The starting design is a 126-residue nanobody that sits against a helical surface of a bacterial YCII-related domain-containing protein, with all three of its complementarity-determining regions (CDRs) in contact.

Target sequence: MKSTFVAISSASLNRDSSKGAREQPFWDEHAAFIDRLVDEGFILMGGPLVGEAGMPHGALLIVKAEDENEVREKLKNDPWFMRGILKLESVKRWEIFIDAKK

Starting nanobody: DVQLVESGGGLVQAGGSLRVSCAASGRTSDLLAMGWFRQAPGKEREFVAAIKWITGSTYYADSVKGRFTISRDSAKNTVYLQMNSLKPEDTAVYYCAASEKFFGGKNYLEDKYNYWGQGTQVTVSS

Computed backbone of the complex, before any changes:
């Protein structure tokens, strides 16, 4: 039985704050990893969280999984987590009560 | 923004081959996928093929599998559609499309694509 989760990550020690996501080291590996998880139906949507001055400082993913442990286990292999470009801050189960798009 | 320009369309005999190209210009570093759609007169536009930019993974409509091949030249920001064994029912305007988003097996949906070209006519005669 799958539930919806919100996973929030933030910039970590090796992220170059003067550059965008696609200019960070290991972008190709990260993008391929994300693309595979999208193809598997695990990631439904996501993108950067933008702070003041319009600069990205984290990311949010909406995912489907059996439980929080599966979310953490799937995301831990992100090349950007392994390389200290992002770190996973929280994983919360999300009950959609308001859905104006449907 | 990204601009897409198709070329290579034309008239070809049934059973023949044709290659169409789509060059992307502008902010192309954000592109994650490109693809081809086609629209015959009086019909809805339909998916033909797509390629994911980073991985090179390809996807095809059932009607063109085995006959059409999508490929890319990332140095030129260009995708190609090689169309072999052409049939009169392949006659259509072929549109290039591109996306800045990750998307999975729903690459056949038009709303997954942010940018569109003007189209190039392909006509297959009997």
């Amino acid at each position: 039985m799958k539930s919806t989760f919100v996973a929030i990550s933030s910039a970590s020690l090796n992220r170059d704050s003067s550059k965008g996501a696609r200019e960070q080291p290991f972008w190709d590996e990260h993008a391929a990893f994300i693309d595979r998880l999208v193809d598997e139906g695990f990631i439904l949507m996501g993108g950067p969280l933008v702070g003041e001055a319009g600069m990205p400082h984290g990311a949010l993913l909406i995912v489907k999984a059996e439980d929080e442990n599966e979310v953490r286990e799937k995301l831990k292999n992100d090349p950007w987590f392994m390389r200290g470009i992002l770190k996973l801050e929280s994983v919360k189960r999300w009950e959609i009560f308001i859905d104006a798009k449907k | 923004d990204v601009q897409l320009v198709e070329s290579g369309g034309g008239l070809v005999q049934a059973g023949g081959s044709l290659r169409v190209s789509c060059a992307a210009s502008g902010r192309t570093s954000d592109l994650l996928a490109m693809g081809w759609f086609r629209q015959a007169p009086g019909k809805e536009r339909e998916f033909v093929a797509a390629i994911k930019w980073i991985t090179g993974s390809t996807y095809y409509a059932d009607s063109v599998k085995g006959r059409f091949t999508i490929s890319r030249d990332s140095a030129k920001n260009t995708v190609y559609l090689q169309m072999n064994s052409l049939k009169p029912e392949d006659t259509a305007v072929y549109y290039c499309a591109a996306s800045e988003k990750f998307f999975g097996g729903k690459n056949y949906l038009e709303d997954k694509y942010n940018y569109w070209g003007q189209g190039t006519q392909v006509t297959v005669s009997s």

Residues are numbered sequentially along each chain, not by an antibody scheme, and belong to the binder unless marked as the target's. In CDR1, D30 lies against target R22, forming a salt bridge and a backbone hydrogen bond, and L32 rests on the same arginine. In CDR2, K52 pairs with target D35 and D39, Y59 hydrogen-bonds to target D39, I54 contacts target D28 and A31, and T55 meets target A32. In CDR3, E100 makes a backbone hydrogen bond to target R22, while F102 lies across target A31, I34 and D35. All structures and outcomes here are computed from predicted interfaces rather than measured.

The first mutant, L32I, is predicted to be neutral. Isoleucine rests on target R22 as leucine does, which suggests that this CDR1 contact accepts either branching pattern in an aliphatic side chain. The starting design remains the current lead.

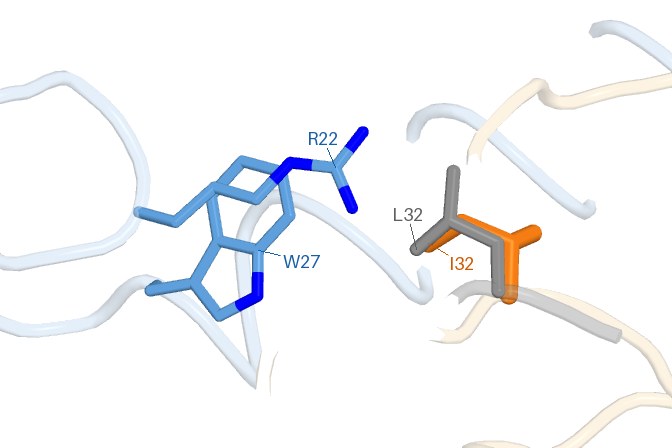
L32I is shown beside target R22 and W27, with the old side chain in gray, the new one in orange and target residues in blue. Here and below, any dashes link polar atoms that lie close in one sampled model; a bond that most other predictions lack is treated as absent in the text.

The double mutant L31F/N107T ranks higher and becomes the current lead. Position 31 in CDR1 only grazes target R22 with either side chain, and position 107 in CDR3 has no stable contact before or after. The interface changes elsewhere: G104 gains a backbone hydrogen bond to target D35, K52 loses its packing on target D35 and its salt bridge to target D39, and I54 loses contact with target A31. An indirect adjustment of the loops is plausible, but neither substitution can be credited alone.

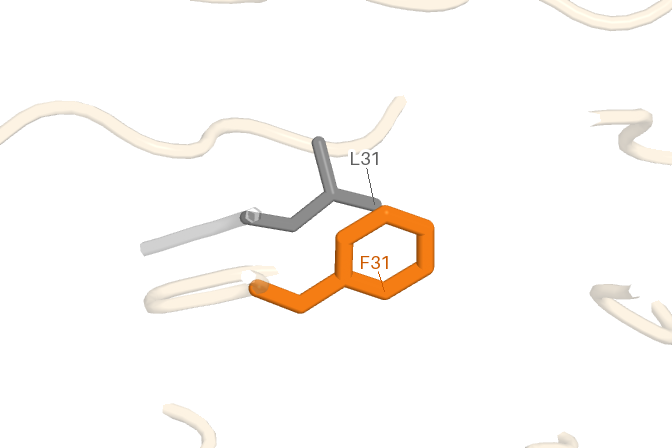
L31F is shown, with no target residue near enough to be drawn.

With A33T added, the modelled interaction gets stronger, and the substitution is carried forward. Neither alanine nor threonine at this CDR1 position makes a persistent target contact, so the contacts do not explain the gain.

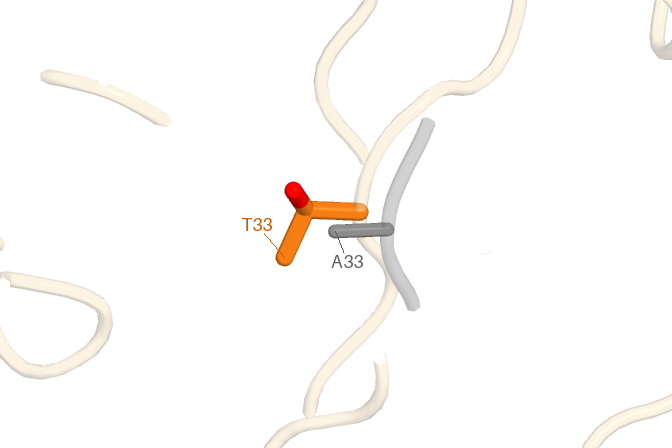
A33T is shown, with no target residue within drawing range.

I54V leaves the ranking essentially unchanged and is not retained. Valine keeps the CDR2 contact with target D28, so the extra carbon of isoleucine appears to add little.

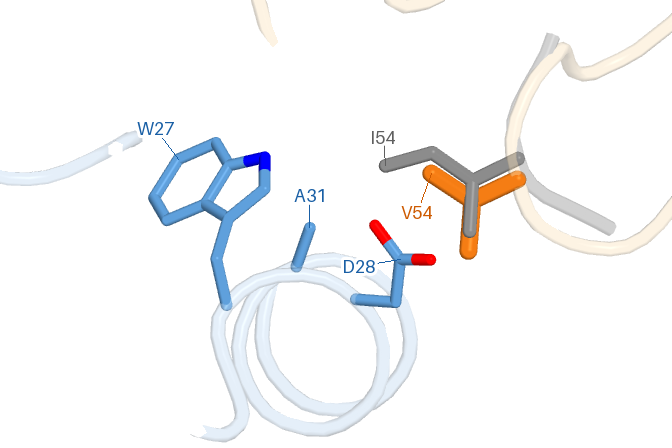
I54V is shown with target W27, D28 and A31.

Combining F31E with I54R is predicted to be strongly deleterious. In the current lead, F31 has no stable target contact and I54 lies against target D28, whereas the mutant cannot be placed reliably on the target. Both substitutions replace a hydrophobic side chain with a charged one. Arginine could in principle pair with target D28, but there is no dependable structure to show this, and the comparison does not separate the two effects.

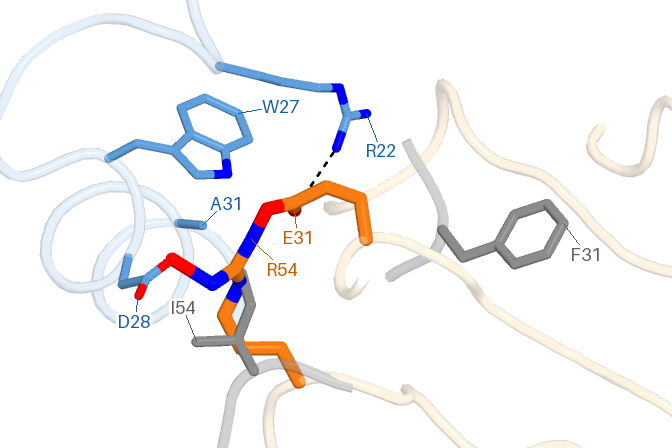
F31E and I54R are shown with target R22, W27, D28 and A31.

G104N ranks far lower than the current lead. The glycine makes a backbone hydrogen bond to target D35, and with asparagine the prediction no longer settles on a clear binding mode. Glycine fits tight spaces and allows unusual backbone angles, and either property may be what brings this part of CDR3 to the aspartate.

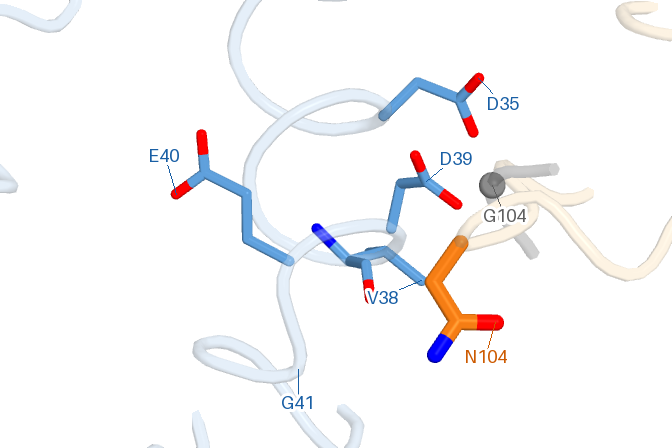
G104N is laid onto the earlier design's pose, near target D35, V38 and D39.

F103L makes the modelled interaction much stronger, and this mutant becomes the current lead. Both residues make a backbone hydrogen bond to target D35, so no new contact accounts for the gain. The smaller leucine may fit more easily near target V38 or let the CDR3 backbone sit better, although both ideas are inferences.

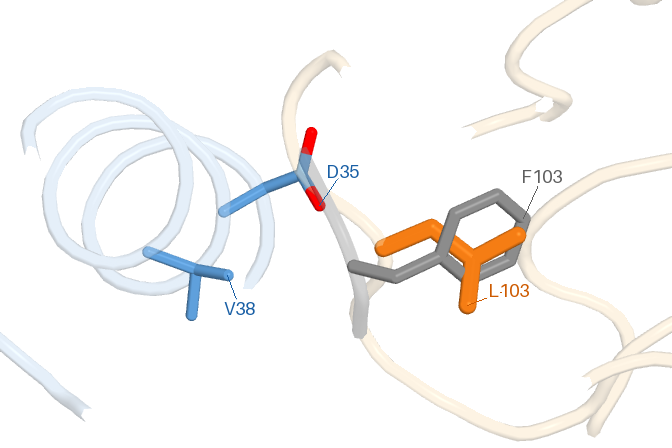
F103L is shown with target D35 and V38.

The K106R mutant ranks about level with the current lead, which keeps its lysine. The substitution preserves the positive charge at a CDR3 position where neither side chain steadily engages the target, consistent with the lack of effect.

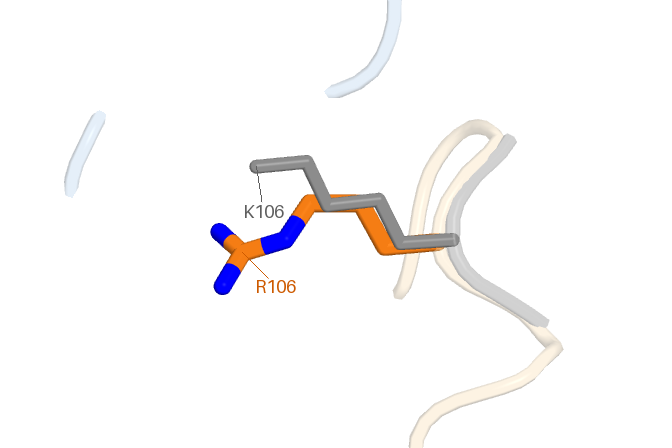
K106R is shown, with no target residue close enough to appear.

When D30L and I54G are introduced together, the modelled interaction gets much weaker. Leucine only brushes target R22, giving up the salt bridge, backbone hydrogen bond and packing of D30, and glycine hardly reaches target D28. The L103 backbone bond to target D35 is also lost, although T55 gains packing against target A32. Removing the charge partner of the arginine is a plausible cause, but the lost side chain at position 54 may contribute too.

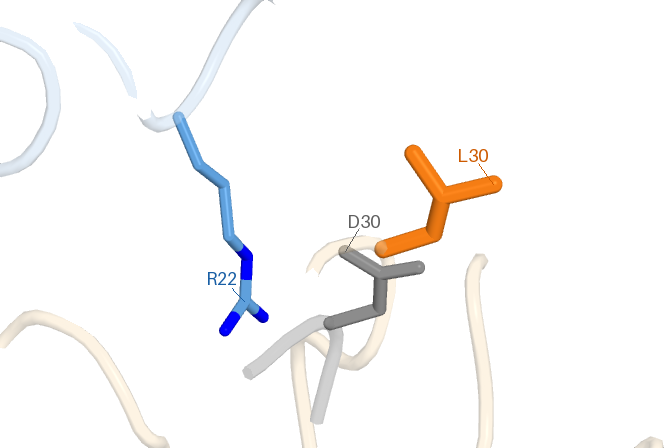
D30L is shown with target R22.

The single substitution L32D ranks far lower. L32 makes only glancing contact with target R22 and W27 in the current lead, yet the aspartate mutant has no reliable placement. A nearby arginine is evidently not enough to make an acid favorable. Given that isoleucine is tolerated, the position probably needs a nonpolar side chain, either to support CDR1 or to sit beside the tryptophan.

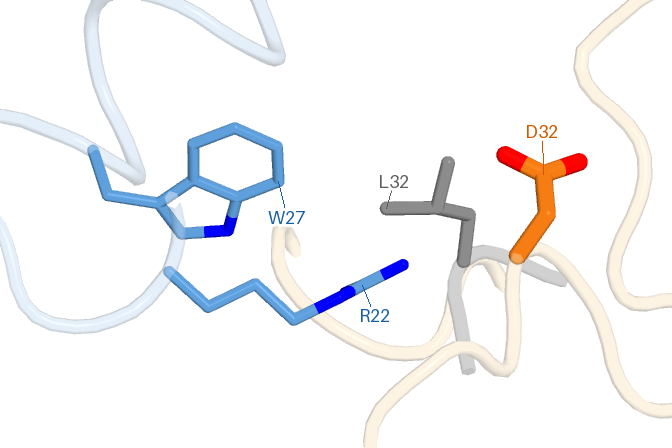
L32D is shown with target R22 and W27.

T55E is predicted to be deleterious. Threonine lightly touches target A32 from CDR2, and glutamate makes no lasting contact. So small a contact change explains little, though added negative charge may be unwelcome near a target surface bearing D28, D35 and D39.

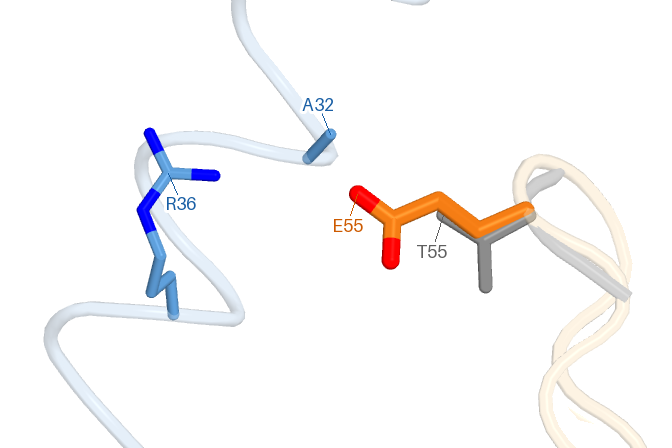
T55E is shown with target A32 and R36.

For D30E paired with L32F, the modelled interaction is much weaker. E30 keeps the backbone hydrogen bond and packing with target R22 but loses the salt bridge, while F32 lies more fully against target R22 and W27 than leucine does. The longer acid may misplace its carboxylate, or the aromatic ring may crowd the arginine. Whichever substitution is responsible, conserving charge and adding contact do not ensure a better prediction.

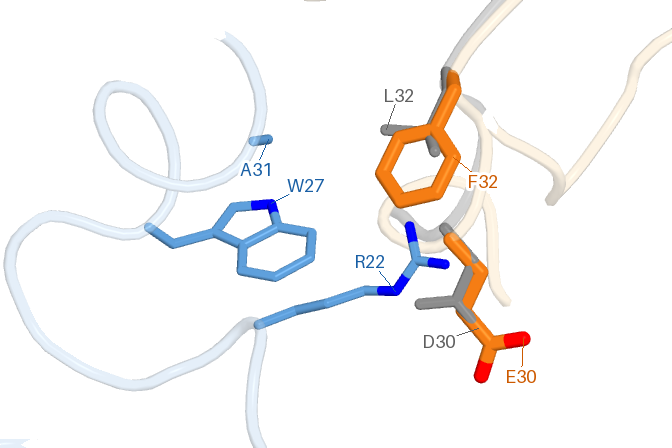
D30E and L32F are shown with target R22, W27 and A31.

The CDR3 double mutant L103I/G104L ranks far below the current lead. Both original residues make backbone hydrogen bonds to target D35, and the mutant yields no trustworthy arrangement of the complex. The result agrees with G104N in suggesting a need for glycine, although the β-branched isoleucine could also distort the loop.

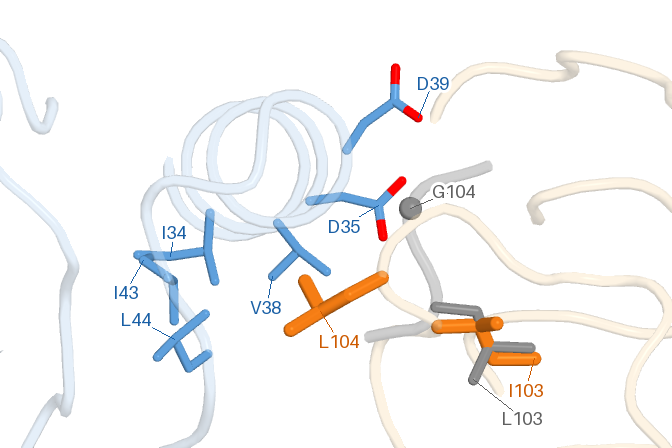
L103I and G104L are laid onto the earlier design's pose, near target I34, D35, V38 and D39.

With F102Y, the modelled interaction gets weaker. Phenylalanine spans target W27, A31, I34 and D35, and tyrosine keeps these contacts except for the tryptophan. The added hydroxyl probably suits this largely nonpolar patch poorly and shifts the ring.

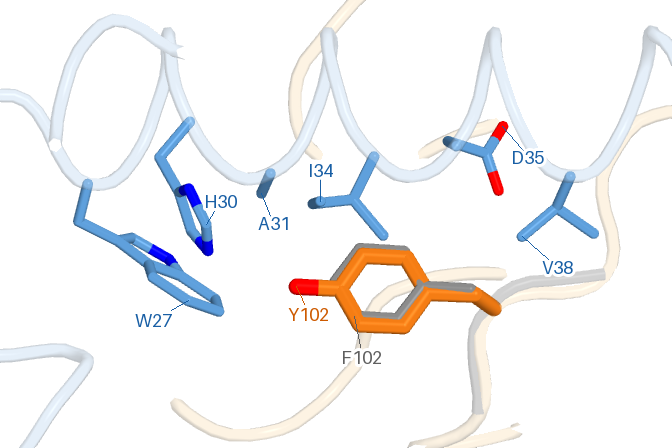
F102Y is shown with target W27, H30, A31, I34, D35 and V38.

K52Y together with F102R is predicted to be highly deleterious. The mutant removes both the lysine that pairs with target D35 and the ring that covers the nonpolar patch, and its position on the target becomes uncertain. Tyrosine cannot form that salt bridge and arginine brings charge to a hydrophobic site, so either change could be responsible.

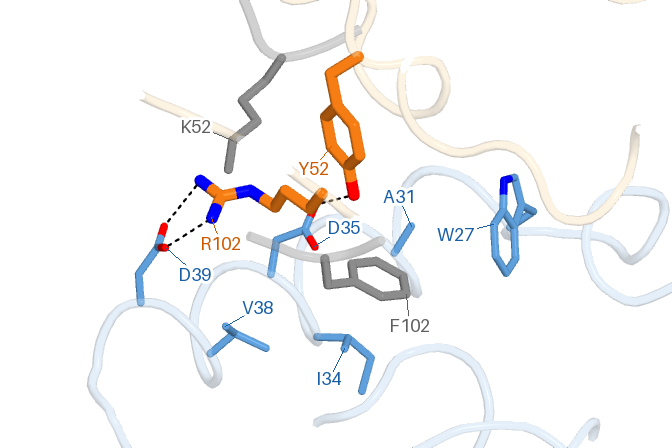
K52Y and F102R are shown with target W27, A31, I34, D35, V38 and D39.

F31E on its own ranks far lower. F31 merely skims target R22, yet no well-defined complex is predicted with glutamate, so direct contacts do not explain the loss. Because leucine and phenylalanine both support a defined complex, a hydrophobic residue here may help to hold CDR1 in shape. This substitution could also account for the earlier F31E/I54R result, which leaves the effect of I54R unresolved.

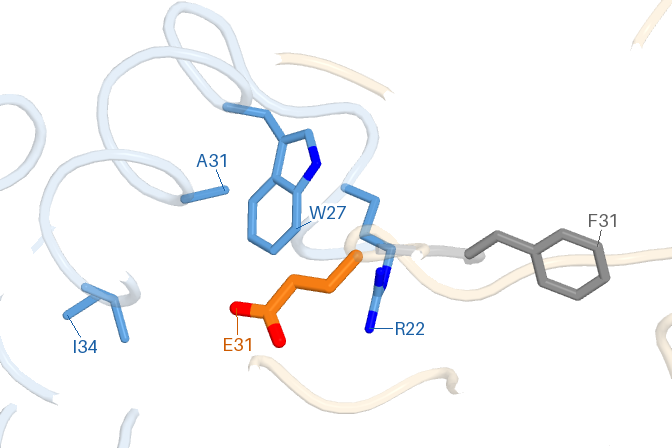
F31E is laid onto the earlier design's pose, near target R22, W27, A31 and I34.

The best design overall carries L31F, A33T, F103L and N107T. It ranks far higher than the starting design, and its interface is predicted with moderate confidence.

Final nanobody: DVQLVESGGGLVQAGGSLRVSCAASGRTSDFLTMGWFRQAPGKEREFVAAIKWITGSTYYADSVKGRFTISRDSAKNTVYLQMNSLKPEDTAVYYCAASEKFLGGKTYLEDKYNYWGQGTQVTVSS

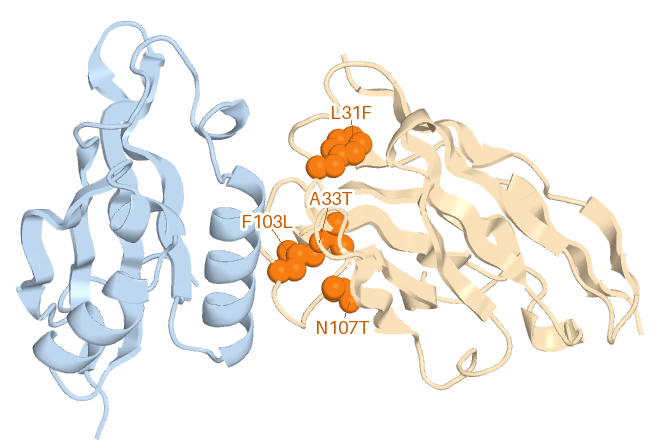
The whole final complex is shown with the target in pale blue, the binder in pale orange and the side chains that differ from the start as orange spheres.

Against this target, the predictions favor a binder that covers the patch formed by target W27, A31, I34 and D35 with phenylalanine at position 102 and matches the charges around it. Aspartate at position 30 pairs with target R22 and lysine at position 52 with target D35, although both are varied only in double mutants. The CDR3 backbone supplies further hydrogen bonds, from L103 and G104 to target D35 and from G105 to target D39. In this stretch, leucine is strongly preferred to phenylalanine at position 103, and glycine is favored at position 104. Isoleucine or valine at position 54 serves about equally against target D28.

Positions with little direct contact also matter. The predictions favor a hydrophobic residue at position 31, leucine or isoleucine at position 32, and threonine over alanine at position 33. They disfavor acidic side chains at positions 31, 32 and 55, a hydroxyl on the ring at position 102, and added bulk at position 104.